# Reading a minibinder's interface with HypA

The surface that this binder covers on the bacterial hydrogenase maturation factor HypA is made mostly of loops, where charged, polar and hydrophobic side chains lie close together. The binder, 90 residues long, meets it mainly with its second helix and second strand.

Target sequence: MHEVSIAQGILDIITANAREHGFRRVNSVSLRIGRASGVVVEALRFAFEIVRKDTIADNADLLIEEVPLGGVCLDCKNNFTTERDYILECPLCGSVSFKITQGRELEIIELDVEEEYEGKGCNKNPGGK

Starting binder: GRYAAIIREAKAAVASPKAKELIDDFFAALERRGGPYEVELEIEENEDPDAPELRVDYYRDGPNGMVLTIQARREDGIPVILTFRARRLQ

Computed backbone of the complex, before any changes:
């Protein structure tokens, strides 16, 4: 259910962009999904296959970049990442003063689309070599 | 240990082994930092219709405090939010 709601939200964004920009077909949808986002990627893929049927994204490739949880320590200034779903302290110095800088993403970063009006018919004299 | 009762209460509220491990890790971190810490636990049902299976937020709450929030599920599947507020005494 959670991933179905997310997949539908993604499709709604795609559909709204299509209306605004006039494209009619989506070849791929590129997502960034943080490993600490709470999203199960495999479930999202399955949900998207269901919700995309008979839409402009019906045959779109779903391209997912998974991002590990990471941050920057405010005491030692080092960046770090982890394979865990949480950070309780800087792994280098033990500080609890850090900022999470990645790992919670749920973003569409690119749509690869087709059906553009061609810009031919008005050529500046390119006669340059 | 000094946190045994609150650990037991928190672990009983969640189904996920990952959430239980996180609870253990949080209190182990408090013990490593010395203390003592006063820790309050709040458990509430998560009303968000898009509640995740597991989500963890951890941040500093002033110079002497930390907050851990766990969005997880009970054994019966109902989504819950556990909030730990830890403050170093003295």
């Amino acid at each position: 259910m959670h991933e179905v709601s997310i997949a539908q939200g993604i499709l709604d964004i795609i559909t709204a962009n299509a209306r605004e920009h006039g494209f009619r077909r989506v070849n791929s949808v590129s997502l960034r999904i943080g490993r600490a986002s709470g999203v199960v990627v495999e479930a999202l893929r399955f949900a998207f296959e269901i919700v995309r049927k008979d839409t402009i994204a019906d045959n779109a490739d779903l391209l997912i970049e998974e991002v590990p949880l990471g941050g920057v320590c405010l005491d030692c200034k080092n960046n770090f990442t982890t394979e865990r779903d949480y950070i309780l302290e800087c792994p280098l110095c033990g500080s609890v003063s850090f900022k999470i800088t990645q790992g919670r993403e749920l973003e569409i970063i690119e749509l690869d689309v087709e059906e553009e009006y061609e810009g031919k018919g008005c050529n500046k004299n390119p006669g340059g070599k | 240990g000094r946190y045994a009762a609150i650990i037991r209460e928190a672990k009983a509220a969640v189904a996920s082994p990952k959430a239980k491990e996180l609870i253990d890790d949080f209190f182990a971190a408090l013990e490593r930092r010395g203390g003592p810490y006063e820790v309050e636990l709040e458990i509430e049902e998560n009303e968000d219709p898009d509640a995740p299976e597991l989500r963890v937020d951890y941040y500093r709450d002033g110079p002497n405090g930390m907050v851990l929030t766990i969005q997880a599920r009970r054994e019966d599947g109902i989504p819950v939010i556990l909030t730990f507020r830890a403050r170093r005494l003295q």

All structures and outcomes here are computed by a structure prediction model rather than measured, so real binding may differ. Each variant is made from, and compared with, the working design, meaning the best one so far. Residues belong to the binder unless marked as the target's or HypA's.

## Helix 2, strand 2 and the loop before it

What happens with Lys18Phe in helix 2, plus Asp50Tyr and Glu53Ser in the loop?

The combination is predicted to weaken binding and is dropped. In the starting design, Lys18 forms a salt bridge with HypA Asp85, Asp50 hydrogen-bonds to HypA His2 and Ser5, and Glu53 has no lasting partner. Losing polar pairings may be the cost, but the variant cannot be placed reliably on the target, so its contacts are unknown.

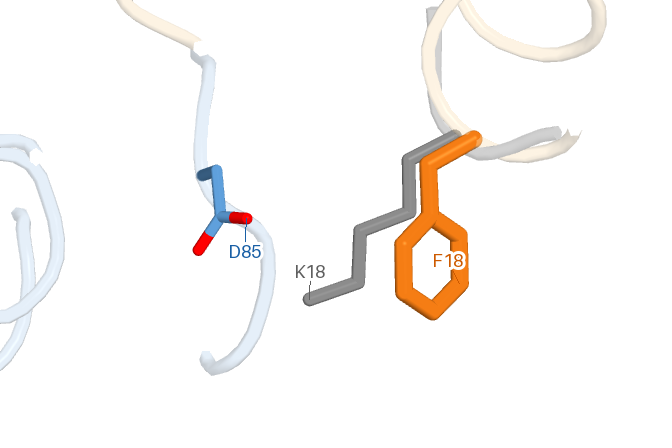
Lys18Phe is overlaid on the earlier design's pose near HypA Asp85, with the old side chain gray, the new one orange and the target blue. Dashes in these pictures mark polar contacts in a single prediction; a bond that most other predictions lack is treated as absent in the text.

How does Tyr58Met, alone in strand 2, fare?

It is predicted to strengthen binding greatly, and this variant becomes the working design. Tyr58 lay against HypA Leu88 and Phe98 and hydrogen-bonded to that leucine's backbone. Methionine gives up the bond, keeps the hydrophobic contacts and adds HypA Val96, suggesting that a flexible nonpolar chain fits this patch better than a rigid ring. Elsewhere, Arg60 gains a salt bridge with HypA Asp75 and Lys18 settles against HypA Asp85, while Phe26, Arg33 and Asp50 lose contacts.

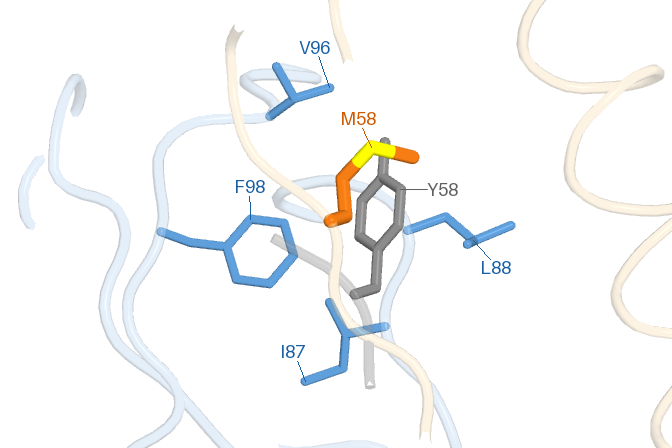
Tyr58Met is shown with HypA Ile87, Leu88, Val96 and Phe98.

What of Leu22Val in helix 2 with Tyr59Glu in strand 2?

Predicted binding strengthens, and both changes are kept. Leu22 touched HypA Tyr86 and Leu88, whereas valine touches only the tyrosine. Lys18 now rests on that ring and Glu21 hydrogen-bonds to it, so the smaller residue may let the helix sit better. Position 59 only grazes HypA Val96 before and after, but its share cannot be separated.

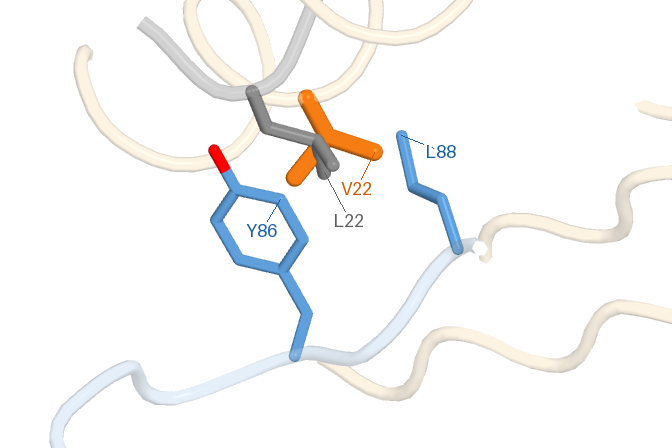
Leu22Val appears beside HypA Tyr86 and Leu88.

What follows from Phe26Pro in helix 2, Val56Ala in strand 2 and Leu68Gly in strand 3?

They are predicted to weaken binding sharply and are discarded. Val56 lay against HypA Tyr86, its backbone bonded to HypA Arg104, while Phe26 and Leu68 only brushed HypA Leu88. No trustworthy arrangement emerges for the variant. Proline disrupts helices and glycine destabilizes strands, so the binder's own fold may suffer.

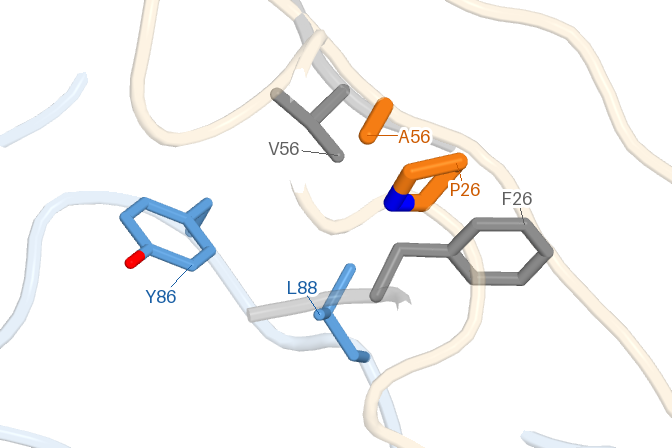
Val56Ala and Phe26Pro are overlaid on the earlier pose, near HypA Tyr86 and Leu88.

Does Asp57His in strand 2 make a difference?

This change is predicted to weaken binding, so aspartate stays. Asp57 formed a salt bridge with HypA Arg104, and histidine, usually uncharged, finds no steady partner. The lost charge pair is the likely cause.

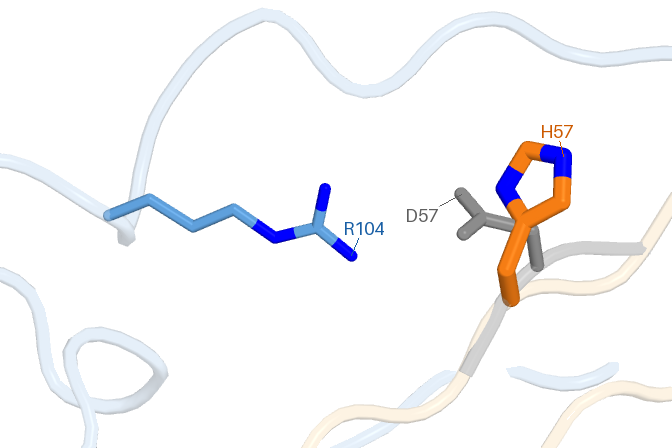
Asp57His is shown with HypA Arg104.

## Around the target's Tyr86, Leu88 and Val96

How do Asp24Thr and Ala29Met in helix 2 fare alongside Glu53Pro in the loop?

Together they are predicted to strengthen binding, and all three enter the working design. None of the old residues held a steady target contact. Now Met29 reaches HypA Leu88 and Glu89, and Pro53 rests against HypA Gly38, while Thr24 remains unengaged. The added packing plausibly explains the gain, though no single change can claim it.

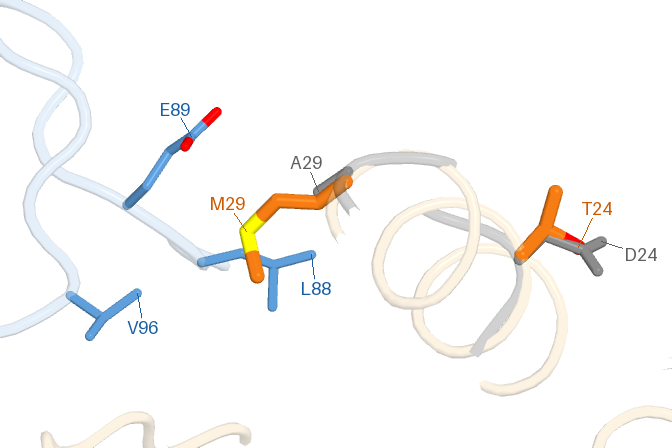
Ala29Met and Asp24Thr appear with HypA Leu88, Glu89 and Val96.

What if helix 2 takes Glu21Leu, Asp25Ile and Met29Trp?

Binding is predicted to weaken greatly, and the working design stands. Glu21 and Asp25 each paired with HypA Arg84 and hydrogen-bonded to HypA Tyr86, which nonpolar side chains cannot do. Tryptophan may also crowd the space Met29 occupied. Both explanations are inferences, since the variant's placement is uncertain.

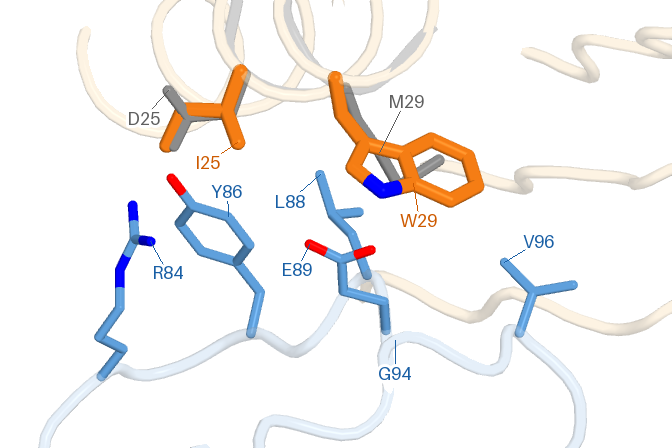
Asp25Ile and Met29Trp are overlaid on the earlier pose, near HypA Arg84, Tyr86, Leu88 and Glu89.

What does Arg60Pro do in strand 2?

Predicted binding is about the same, and arginine stays. Proline loses the salt bridge with HypA Asp75, keeps contact with HypA Ser97 and adds HypA Val96. Either the bridge contributes little or the new packing offsets its loss.

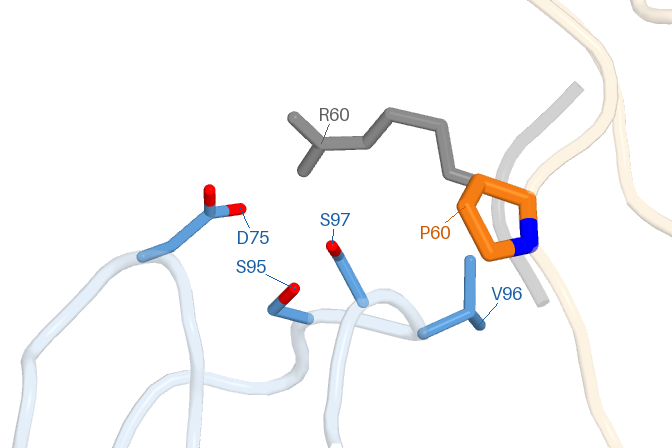
Arg60Pro is shown with HypA Asp75, Ser95, Val96 and Ser97.

And Arg60Phe, combined with Val22Tyr in helix 2?

This pair is predicted to weaken binding severely and is dropped. Val22 sat against HypA Tyr86, and Arg60 against HypA Ser97; the new contacts cannot be modelled with confidence. Since proline was tolerated at 60, the lost salt bridge alone seems insufficient, and aromatic bulk at either position may be responsible.

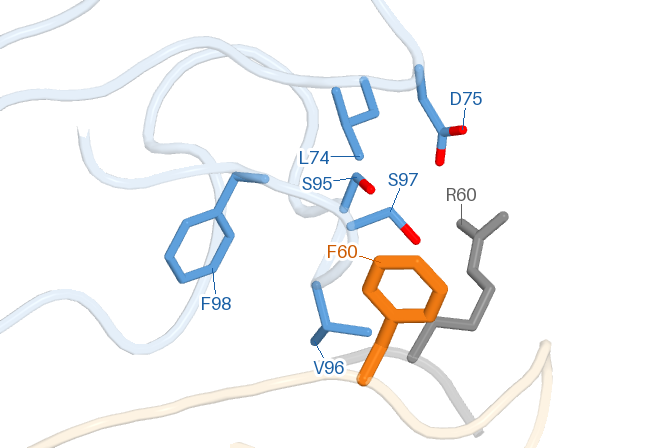
Arg60Phe is overlaid on the earlier pose, near HypA Asp75, Val96, Ser97 and Phe98.

How do Lys18His and Arg32Lys, far apart on helix 2, compare with the working design?

They leave predicted binding essentially unchanged and are not adopted. Histidine replaces the salt bridge to HypA Asp85 with a hydrogen bond and packing, and still touches HypA Tyr86. Lys32 preserves the bridge to HypA Glu89. Retaining these partners apparently suffices, although Glu21 loses its hydrogen bond.

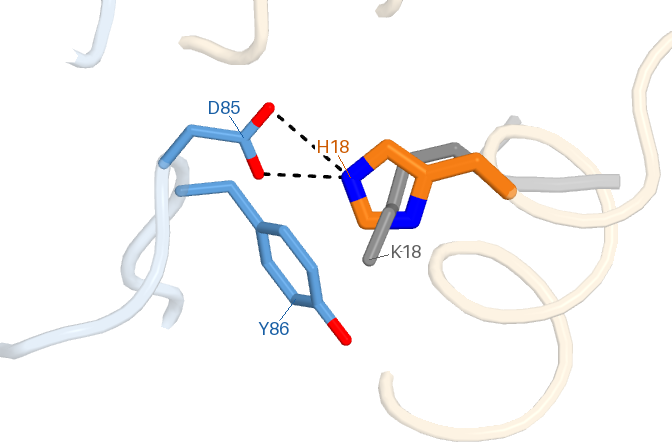
Lys18His appears beside HypA Asp85 and Tyr86.

## Along strand 2

What results from Val56Glu in the strand, with Met29Arg and Arg33Thr in helix 2?

Predicted binding weakens greatly, and none is kept. Glu56 retains valine's contacts, adding a salt bridge to HypA Arg104 and a hydrogen bond to the backbone of HypA Ile87. Arg29 takes over Arg33's links to HypA Glu89 and Gly94 but leaves HypA Leu88, and Thr33 holds nothing steadily. The new polar contacts do not explain the result; lost hydrophobic packing or the cost of stripping water from glutamate might.

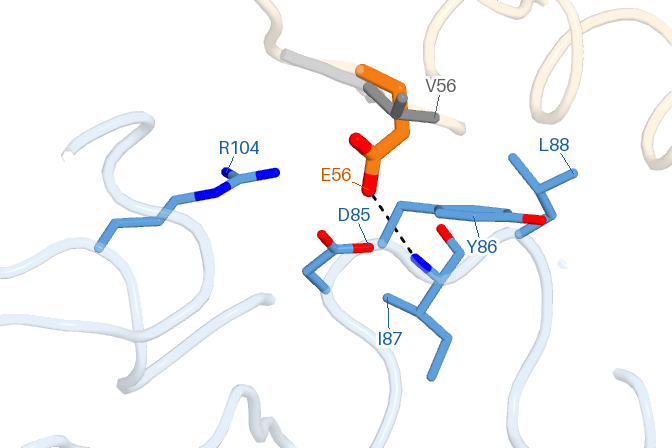
Val56Glu is shown with HypA Tyr86, Ile87 and Arg104.

Does Met58Val matter?

Binding is predicted to stay about level, so methionine remains. Valine no longer reaches HypA Phe98 but still covers HypA Leu88 and Val96. Nonpolar contact with that pair, which tyrosine only partly supplied, may be what counts.

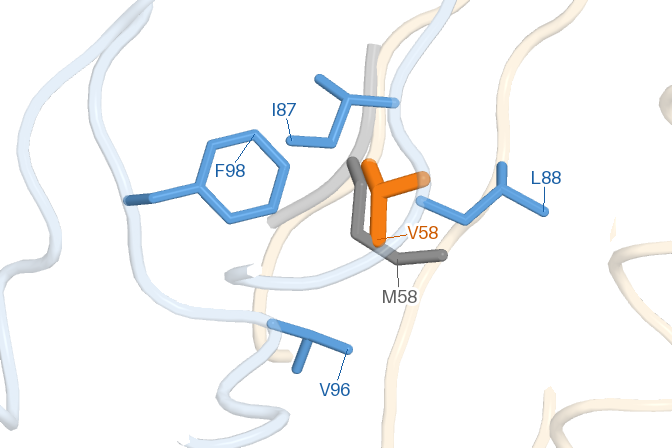
Met58Val appears with HypA Ile87, Leu88, Val96 and Phe98.

What about the neighbouring changes Asp57Glu and Glu59Phe?

They are predicted to weaken binding and are set aside. Glu57 still pairs with HypA Arg104, and Phe59, like glutamate, merely skims HypA Val96. The contacts offer no explanation, and either change could be responsible.

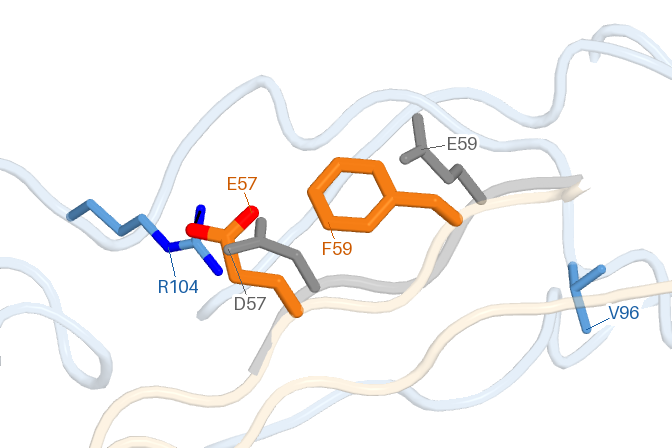
Asp57Glu and Glu59Phe are shown with HypA Val96 and Arg104.

## Position 22 and the target's arginines

How does the design respond to Val22Leu and Asp25Phe in helix 2, with Arg60His in strand 2?

Much weaker binding is predicted, so the variant is dropped. Leu22 regains HypA Leu88, which Leu68 also meets, and Phe25 lies against HypA Arg84 and Tyr86 without aspartate's polar bonds. Salt bridges also vanish at positions 21, 33 and 60. Extra packing seems a poor exchange for this charged network.

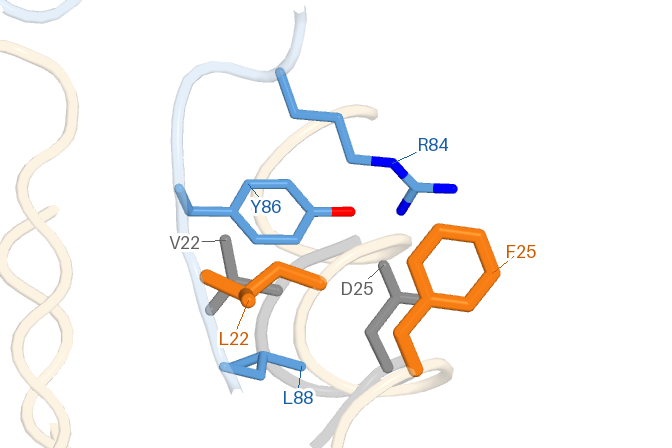
Asp25Phe and Val22Leu appear with HypA Arg84, Tyr86 and Leu88.

What if helix 2 carries Val22Ala and Met29Leu instead?

Predicted binding hardly moves, and the working design stays. Ala22 still touches HypA Tyr86, and Leu29 keeps methionine's contacts with HypA Leu88 and Glu89. These aliphatic substitutes appear adequate, even though Glu21's hydrogen bond and Arg33's salt bridge disappear.

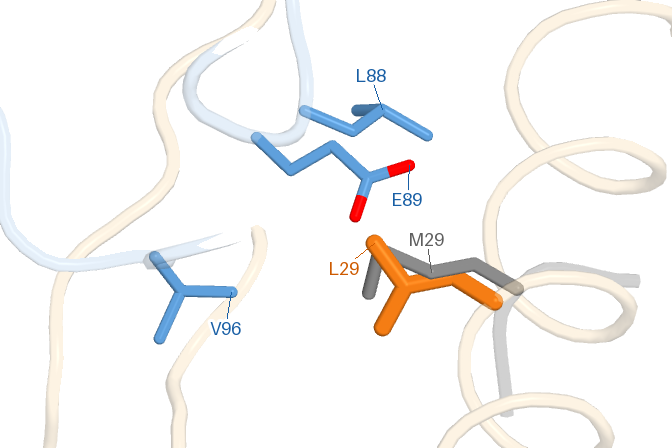
Met29Leu is shown with HypA Leu88, Glu89 and Val96.

How does Val22Ala fare when paired with Arg55Asp in strand 2?

The pair is predicted to weaken binding and is not kept. Ala22 again touches HypA Tyr86, and Glu21 again loses its hydrogen bond. Arg55 lay against HypA Arg104 despite their like charges, and aspartate replaces that packing with a salt bridge. Alanine's earlier tolerance points tentatively to position 55, where the long side chain's packing may be worth more than charge matching.

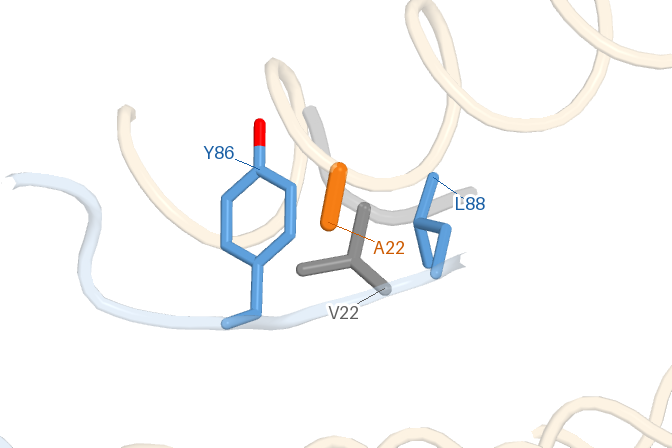
Val22Ala appears beside HypA Tyr86 and Leu88.

What comes of Val22Ile in the helix with Arg55Thr and Asp57Gly in the strand?

These changes are predicted to weaken binding and are left behind. Ile22 keeps contact with HypA Tyr86, but positions 55 and 57 both release HypA Arg104, and Pro53 leaves HypA Gly38. Those losses probably outweigh Arg60's new hydrogen bond to HypA Ser95.

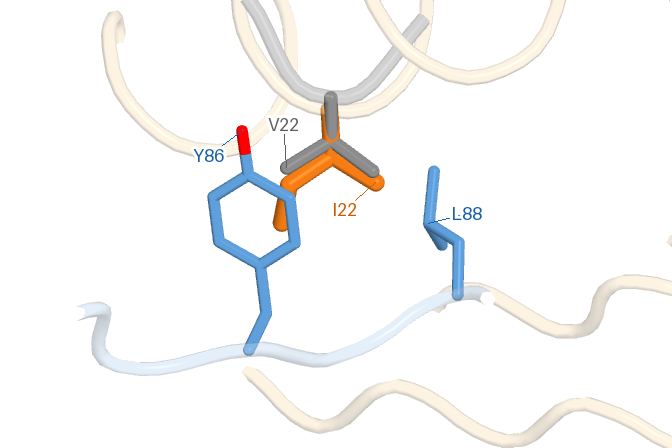
Val22Ile is shown with HypA Tyr86 and Leu88.

## The whole interface

The best design overall has this sequence: GRYAAIIREAKAAVASPKAKEVITDFFAMLERRGGPYEVELEIEENEDPDAPPLRVDMERDGPNGMVLTIQARREDGIPVILTFRARRLQ

It carries Leu22Val, Asp24Thr, Ala29Met, Glu53Pro, Tyr58Met and Tyr59Glu. Its interface is modelled with confidence, and it is predicted to bind far more strongly than the start.

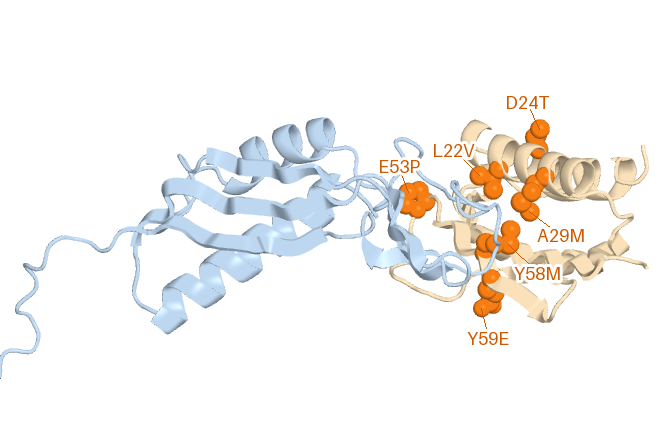
The final complex shows HypA in pale blue and the binder in pale orange, with side chains that differ from the start as orange spheres.

The predictions favor aliphatic side chains against HypA's hydrophobic residues. The clearest case is methionine or valine at 58, against HypA Leu88 and Val96. Grouped changes also support methionine or leucine at 29, valine or alanine at 22 and valine at 56, the last two positions facing HypA Tyr86, along with proline at 53.

Around this packing, they favor acids at 21 and 25 for HypA Arg84, aspartate at 57 and probably arginine at 55 for HypA Arg104, a hydrogen-bond donor at 18 for HypA Asp85, and positive charge near HypA Glu89. Position 60 can do without its salt bridge.

The predictions discourage replacing those acids with uncharged residues. Less certainly, because the changes came in groups, they also discourage aromatic bulk at 22, 29 or 60, charge at 29 or 56, and proline in helix 2 or glycine in the strands.